An aspartate sits just past the end of a helix in gamma-glutamylcyclotransferase from Leptolyngbyaceae, with a glutamate and a phenylalanine immediately before it. That mix of negative charge and aromatic surface belongs to the target of this design run, in which a script made changes to a 120-residue nanobody. Each step was built on the best design so far, the incumbent, and compared with it. All the structures and binding effects here are model predictions, and experiments might tell a different story.

Target sequence: MYPVFVYGTLKPQEAAYEKYCDPFVVSAQPAIMRGELFHLPQGYPAMTVGDRWIRGALLTFRDAAAIARIDHFEDYDPMRPPHANLYQRLRQPVFAITQQPLGTAWVYLMSPQQVCVLGGTRVDNGRWSKQLFPSI

Starting nanobody: QVQLQESGGGLVQPGGSLRLSCAASGSILSFFIMGWYRQTPGNQRELVATINILGYTDYADSLKGRFTISRENAENTVYLQMNSLKPEDTAIYYCKYERRQKGKGEVDYWGQGTQVTVSS

In silico complex, binder last:
């Protein structure tokens, strides 16, 4: 089983879920993770390390092929030098919305430096939605 | 909407070089992946090279070492430098600019294509 925390376009009810997650996901539940959340003017979010609660979903997949598919969507390649990937895939503690521990999950993080370069603006309430953030 | 204009194609002898340009009518910083594809009659378009928003490049295995993709953000242009050209490189070359996420009704942006012909 491969747990992945998603906080942006891969969340249930967001644009990428149906194509990249829904056919393969075993379970999905609301979840939170420690970090800092930004909206990029390019039209998608980025999460960095940090101490705020970020609201997302814990998706669990049956096999590693799902992780490779999400890596492709995120343009993440473990064979690249780290600075050539926009996101890094890391494991971090994940929690239920009640703050009960759920173990660890994969998450795609961006460095704070790269967020600054791309013009990210902080999402203070830790919840990203395409409907709330114009990308035009 | 962003419009793409390819240029730099033409007729060249084997072993020669060409530099293709793909100029965008707007900022290319909003695109996630930009790239070049080529197509011969009766075949699907095949990937030649891509460059991502951070400048990392990727190439079709058979073209590695002969072709170089680059970009110039101030000019809103992506380039394909083609060296050591062979007759099998003859094709229509298309540029493609991709957003990371497409909303309903959004599509990737393609140029109209530029012909490259390699013959003696």
């Amino acid at each position: 089983m491969y747990p992945v925390f998603v906080y942006g376009t891969l969340k249930p009810q967001e644009a990428a879920y149906e194509k990249y997650c829904d056919p393969f996901v075993v379970s999905a539940q609301p979840a939170i993770m420690r970090g800092e959340l930004f909206h990029l003017p390019q039209g998608y979010p980025a999460m960095t390390v940090g101490d705020r609660w970020i609201r997302g979903a814990l998706l669990t997949f049956r096999d590693a092929a799902a992780i490779a598919r999400i890596d492709h969507f995120e343009d993440y390649d473990p064979m690249r030098p780290p600075h050539a990937n926009l996101y890094q895939r890391l494991r971090q503690p994940v929690f239920a919305i009640t703050q009960q521990p759920l173990g660890t999950a994969w998450v795609y993080l961006m460095s704070p430096q790269q967020v600054c370069v791309l013009g990210g603006t902080r999402v203070d309430n830790g919840r990203w939605s395409k409907q709330l953030f114009p990308s035009i | 909407q962003v419009q793409l204009q390819e240029s730099g194609g033409g007729l060249v002898q084997p072993g020669g070089s060409l530099r293709l340009s793909c100029a965008a009518s707007g900022s290319i910083l909003s695109f996630f992946i930009m790239g070049w594809y080529r197509q011969t009659p009766g075949n699907q378009r095949e990937l030649v090279a891509t460059i991502n928003i951070l400048g990392y490049t990727d190439y079709a295995d058979s073209l590695k070492g002969r072709f170089t993709i680059s970009r110039e953000n101030a000019e809103n242009t992506v380039y394909l430098q083609m060296n050591s050209l062979k007759p099998e490189d003859t094709a229509i070359y298309y540029c493609k600019y991709e957003r990371r996420q497409k909303g309903k009704g959004e599509v990737d942006y393609w140029g109209q294509g530029t012909q490259v012909t390699v013959s003696s």

Residues are numbered sequentially along each chain, with no antibody numbering scheme. CDR1, CDR2 and CDR3 are the nanobody's variable loops. The starting design, which served as the first incumbent, could not be placed on the target with any confidence.

## Step 1: Asparagine to isoleucine in CDR2

Variant N52I behaved as a poorer binder in the prediction. The change replaced the binder's small, polar Asn52 with a branched hydrocarbon that cannot form side-chain hydrogen bonds. Neither version had a dependable position on the target, so there were no contacts to explain the decline. The change was dropped.

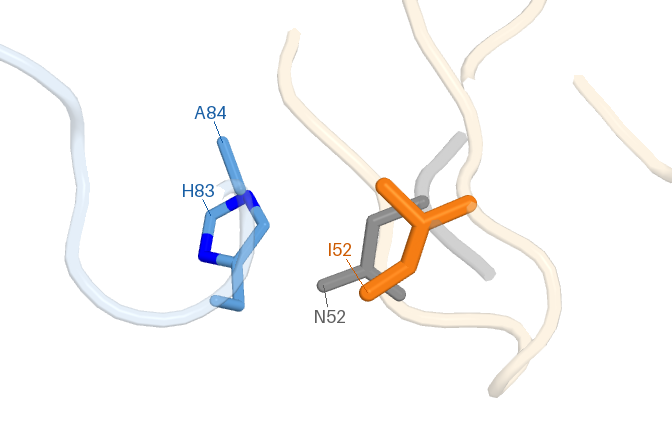
N52I near the target's His83 and Ala84, with the old binder laid onto the new pose, the old side chain in gray, the new one in orange and target residues in blue. Dashes in these pictures mark polar contacts in a single prediction; the text goes by what most predictions agree on, which may be fewer bonds.

## Step 2: Charges in CDR2, a trim in CDR1

Honestly, the S30A+I53E+Y56K mutant looked like a step backward for predicted binding. It removed a hydroxyl from the binder's CDR1 and turned an aliphatic and an aromatic residue in CDR2 into charged ones. The binding mode remained unresolved, and no single change could be blamed. The starting design stayed.

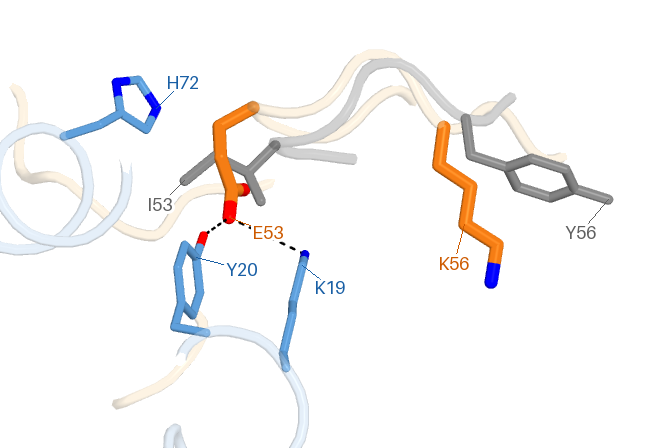
I53E and Y56K with the target's Lys19, Tyr20 and His72, the old binder laid onto the new pose.

## Step 3: Glycine, arginine and proline

Predicted affinity after F32G+Y56R+R100P stood below that of the incumbent. The binder lost aromatic rings in CDR1 and CDR2, while proline replaced a long, positive side chain in CDR3. Glycine loosens a backbone and proline restricts it, so the loops may have changed shape too. With still no trustworthy complex to inspect, the cause stayed open, and the set was discarded.

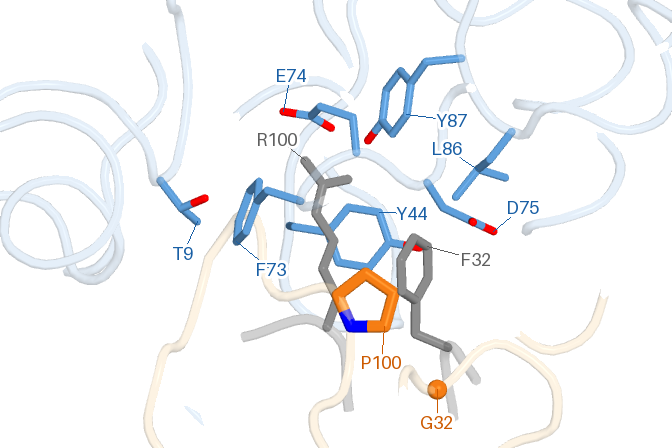
R100P and F32G with target residues including Tyr44, Phe73, Glu74, Asp75 and Leu86.

## Step 4: Tryptophan, histidine and lysine

The complex formed by the target and the binder bearing F32W+I33H+R100K was predicted to be tighter than with the incumbent. For the first time, the nanobody settled into a well-defined position.

In CDR1, the binder's new Trp32 lay against the target's Phe73, Glu74, Asp75 and Leu86, offering a broader ring system than the phenylalanine it replaced. Next door, His33 rested on the target's Asp75 and hydrogen-bonded to it, something isoleucine's side chain cannot do. In CDR3, Lys100 ran along the target's Tyr44 and Phe73 and formed a salt bridge with Glu74. Lysine plausibly suited that spot because its hydrocarbon stem can lie against rings while its charged tip reaches an acid.

The changes arrived together, so none could claim the gain alone. All three were carried forward.

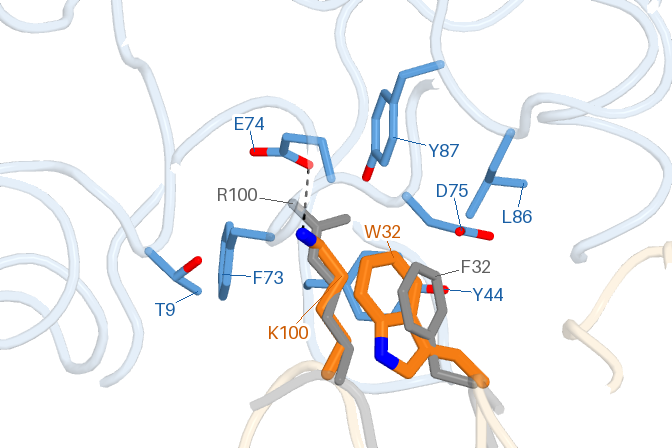
R100K and F32W with target residues including Tyr44, Phe73, Glu74, Asp75 and Leu86.

## Step 5: Threonine, leucine and lysine

Per the model, S30T+I53L+Y56K probably impaired recognition of the target severely. In the incumbent, the binder's Ser30 only grazed the target's Gln42, Ile53 leaned on Leu86, and Tyr56 lay against Arg80 and Ala84. After the changes, the complex could no longer be placed reliably.

Lysine at position 56 was a reasonable suspect, since it removed a flat ring and could have brought positive charge close to the target's Arg80. The subtler changes of shape at positions 30 and 53 might also have mattered. None was kept.

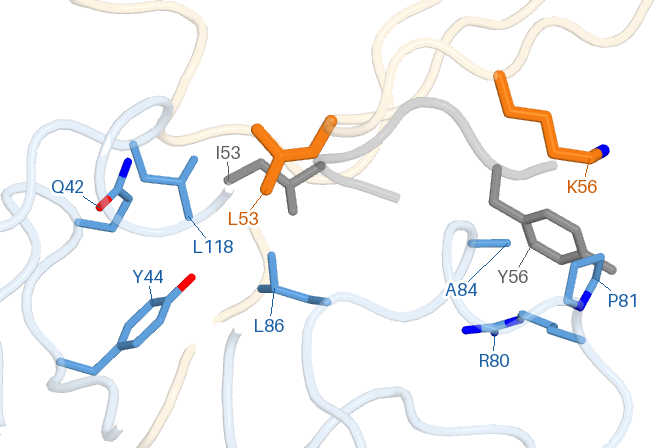
I53L and Y56K with target residues including Arg80, Pro81, Ala84, Leu86 and Leu118.

## Step 6: Histidine to asparagine in CDR1

Variant H33N came out as a compromised binder in the model. The binder's His33 had both touched and hydrogen-bonded to the target's Asp75, whereas Asn33 made no lasting contact with the target. Asparagine can donate a hydrogen bond too, so polarity alone seemed insufficient. The reach and shape of the histidine ring were probably what let it meet the carboxylate. His33 stayed.

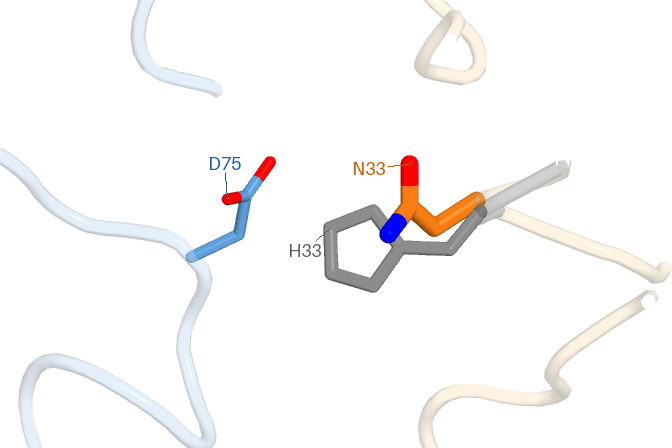
H33N beside the target's Asp75.

## Step 7: Reshaping hydrophobic side chains

The L29M+L54W+Y56L mutant looked like a big step backward in the prediction. Beforehand, the binder's Leu29 had just brushed the target's Gln42, Leu54 had nestled against Ala84, Asn85, Leu86 and Gln114, and Tyr56 had covered Arg80 and Ala84. Afterward, no convincing binding mode remained.

Tryptophan may have been too bulky for the space Leu54 occupied, and leucine may have been a poor substitute for tyrosine's flat face. This step could not separate those possibilities or clear the methionine. The incumbent held.

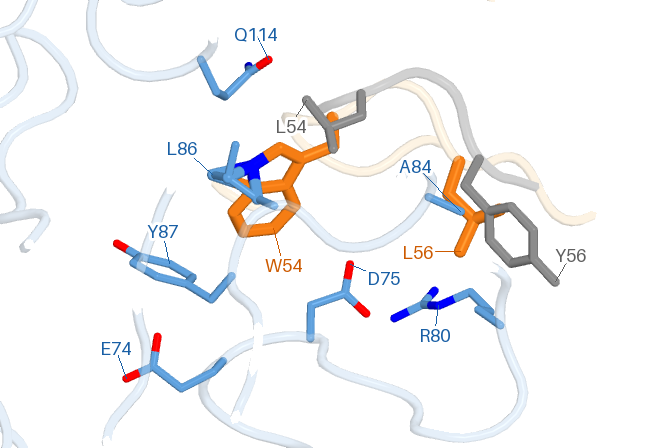
L54W and Y56L with target residues including Asp75, Arg80, Ala84, Leu86 and Gln114.

## Step 8: Leucine to threonine in CDR1

Modelled affinity after L29T fell below the incumbent's. Locally, little happened: the binder's Thr29 skimmed the target's Gln42 much as Leu29 had. Farther away, the binder's Gln101 in CDR3 lost its contact with the target's Thr9. Leucine may have helped hold the loops in place, though the contacts at position 29 did not explain the result. Leu29 was retained.

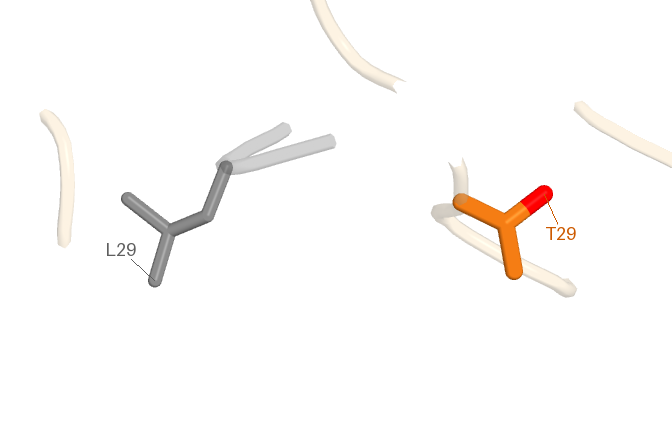
L29T, with the old binder laid onto the new pose and no target residue close enough to be drawn.

## Step 9: Glutamine to glutamate in CDR3

The complex with the binder bearing Q101E was likely no different in predicted strength from the incumbent's. The binder's Gln101 had touched the target's Thr9 and Lys130, and Glu101 kept only Thr9. An acid near a lysine might seem a natural pairing, but no salt bridge appeared. The position seemed to tolerate the charge without profiting from it, and Gln101 remained.

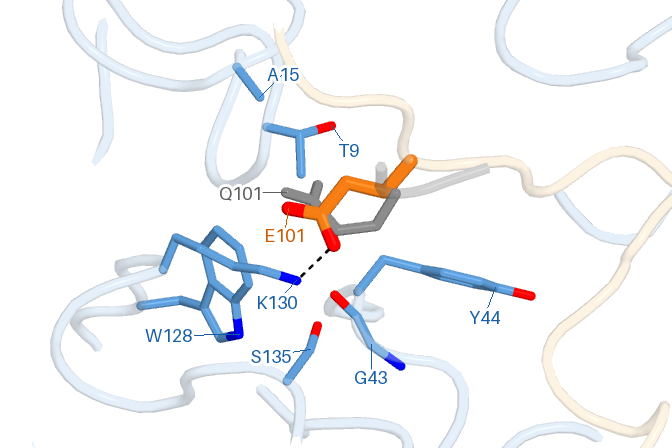
Q101E with target residues including Thr9, Ala15, Tyr44 and Lys130.

## Step 10: Threonine to proline in CDR2

Per the model, T57P probably enhanced recognition of the target. Neither the binder's Thr57 nor its replacement made a persistent contact with the target, so the interface offered no direct explanation. Proline limits backbone motion, and one possibility was that it steadied the stretch carrying the binder's Ile53, Leu54 and Tyr56. The Pro57 design became the incumbent.

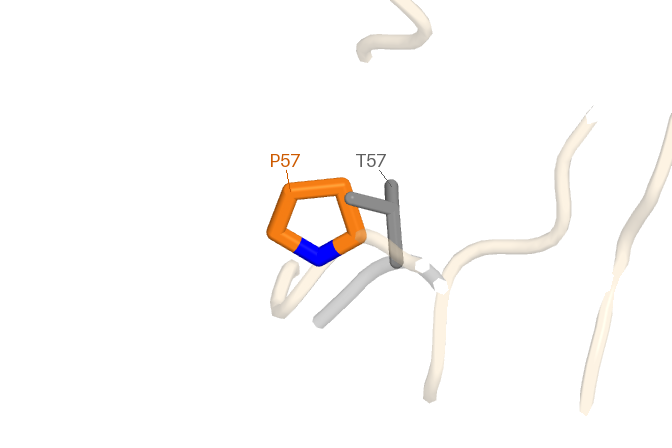
T57P, with no target residue near enough to be drawn.

## Step 11: Lysine to tyrosine in CDR3

Variant K100Y was predicted to be a badly compromised binder. The binder's Lys100 had lain along the target's Tyr44, Phe73 and Glu74, pairing its charge with the glutamate. With tyrosine there, the model lost confidence in the whole arrangement.

Aromatic neighbors did not make this a good home for another ring. Tyrosine gave up the salt bridge and put a wide, rigid group where a slim, flexible one had been, and either difference could have been costly. Lys100 stayed.

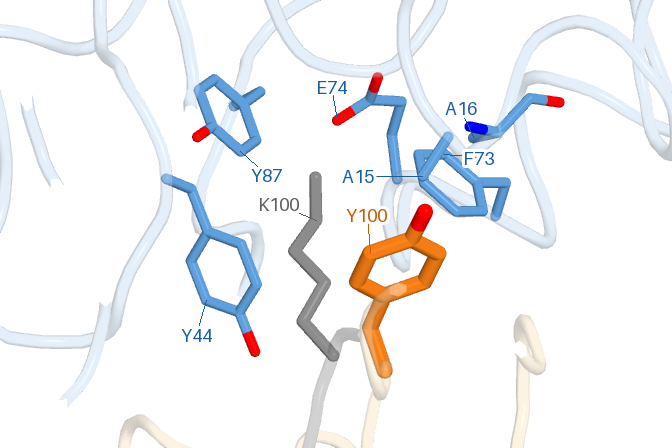
K100Y with target residues including Tyr44, Phe73, Glu74 and Tyr87.

## Step 12: Leucine to proline in CDR2

Honestly, the L54P mutant looked like a wash in the model. The binder's Pro54 preserved leucine's contacts with the target's Ala84 and Leu86 but gave up Asn85 and Gln114. This suggested that a compact nonpolar residue was enough here, or that added stiffness offset the lost contacts. With no clear gain, Leu54 stayed in place.

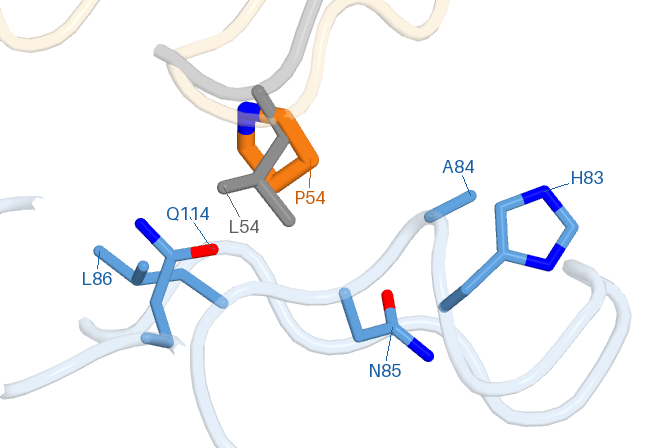
L54P with the target's His83, Ala84, Asn85, Leu86 and Gln114.

## Step 13: Asparagine to aspartate in CDR2

Predicted affinity after N52D stood far below that of the incumbent. The binder's Asn52 had hydrogen-bonded to the target's Asp75 and to the backbone of Ala84. With Asp52, the nanobody no longer had a reliable placement.

The two side chains are nearly identical in shape, which pointed to chemistry. Aspartate lacks the amide's hydrogen-bond donor, and it would have set a negative charge against the target's Asp75. The change was rejected.

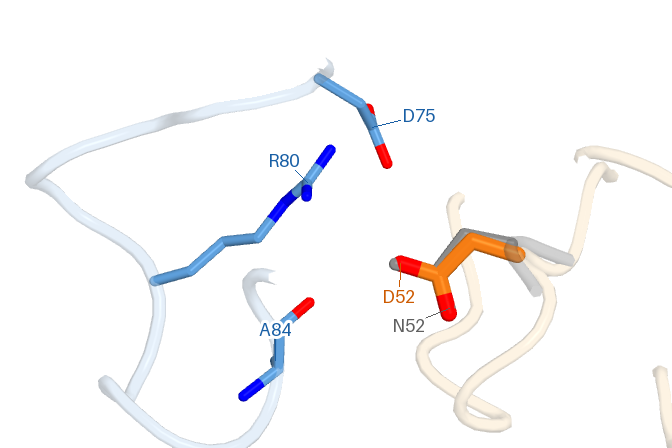
N52D with the target's Asp75, Arg80 and Ala84, the variant laid onto the earlier design's pose.

## Step 14: Serine to isoleucine in CDR1

The complex with the binder bearing S30I was predicted to be tighter than the incumbent's. Where the binder's Ser30 had made only glancing contact with the target's Gln42, Ile30 reached Leu118 on a target helix. Elsewhere, the binder's Arg99 in CDR3 gained a hydrogen bond to the backbone of Gln42.

A longer nonpolar side chain meeting a leucine was a plausible source of the gain, perhaps helped by the new hydrogen bond. The smaller alanine and threonine had been tried here only alongside other changes, so they offered no clean comparison. Ile30 was carried forward.

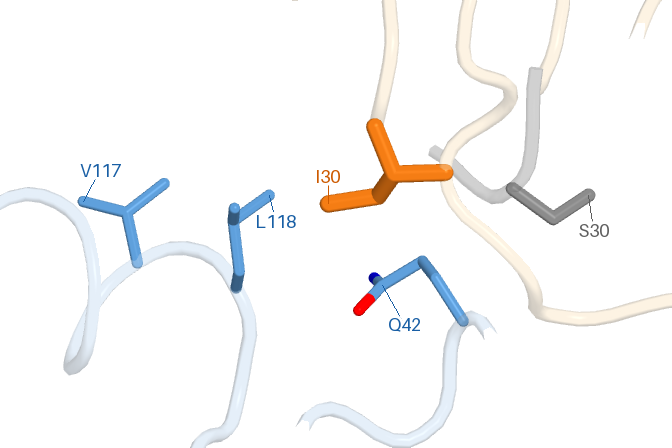
S30I with the target's Gln42, Val117 and Leu118.

## Step 15: A change in each loop

Per the model, H33I+N52A+Q101E probably weakened recognition of the target. The binder's Ile33 had no stable target contact in place of histidine's bond to Asp75. Ala52 only brushed the target's Asp75 and Arg80, without either of asparagine's hydrogen bonds, while Glu101 touched Thr9 as glutamine had.

The effects spread. The binder's Ile53 lost the target's Leu118, Leu54 traded Asn85 for Gln114, and Arg99 lost its bond to the Gln42 backbone. Since Q101E alone had been about neutral earlier, removing the partners of the target's Asp75 was the likelier cause. The incumbent stayed.

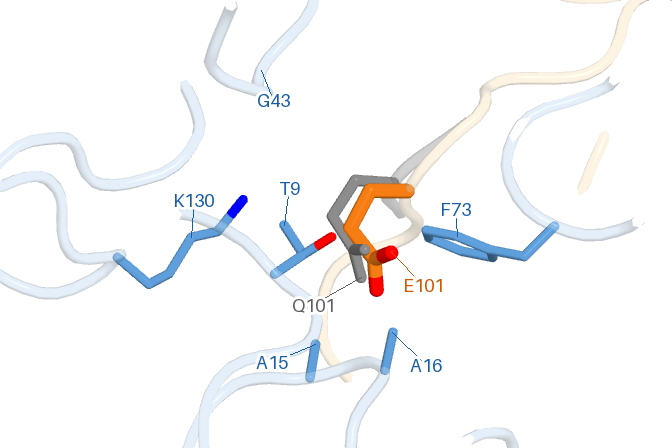
Q101E with target residues including Thr9, Ala15, Phe73 and Lys130.

## The resulting design

The best design overall came from step 14 and carried S30I+F32W+I33H+T57P+R100K. It was predicted to bind far better than the start, with a confidently modelled interface.

Final nanobody: QVQLQESGGGLVQPGGSLRLSCAASGSILIFWHMGWYRQTPGNQRELVATINILGYPDYADSLKGRFTISRENAENTVYLQMNSLKPEDTAIYYCKYERKQKGKGEVDYWGQGTQVTVSS

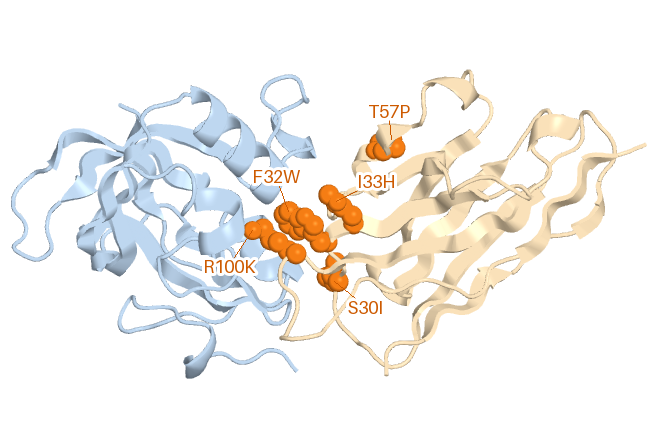
The whole final complex, with the target in pale blue, the binder in pale orange and the side chains that differ from the start as orange spheres.

## What this target wants

The predictions favor a binder that answers the target's acidic pair precisely. The target's Asp75 took hydrogen bonds from the binder's His33 and Asn52, and the latter also bonded to the Ala84 backbone. The target's Glu74 paired with the binder's Lys100, whose slender chain lay along Tyr44 and Phe73.

Around that polar center, they favor well-fitted rings and nonpolar side chains. The binder's Trp32 covered the target's Tyr44, Glu74, Asp75 and Leu86, and its Tyr56 rested on Arg80, Pro81 and Ala84, although neither position was tested alone. The binder's Ile30 and Ile53 met the target's Leu118, with Ile53 also touching Leu86. At binder position 54, leucine or proline served for the target's Ala84 and Leu86. At the edges, the binder's Leu29 touched Pro41, its Arg99 bonded to the Gln42 backbone, and either glutamine or glutamate at 101 reached Thr9. Proline was preferred at 57 despite making no steady contact.

The predictions argue most strongly against an acid at binder position 52 and tyrosine at 100, and also against asparagine at 33 and threonine at 29. Stripping away the hydrogen bonds to the target's Asp75, replacing the binder's Tyr56 and putting tryptophan at 54 were each part of combinations that fared poorly, so those call for caution too.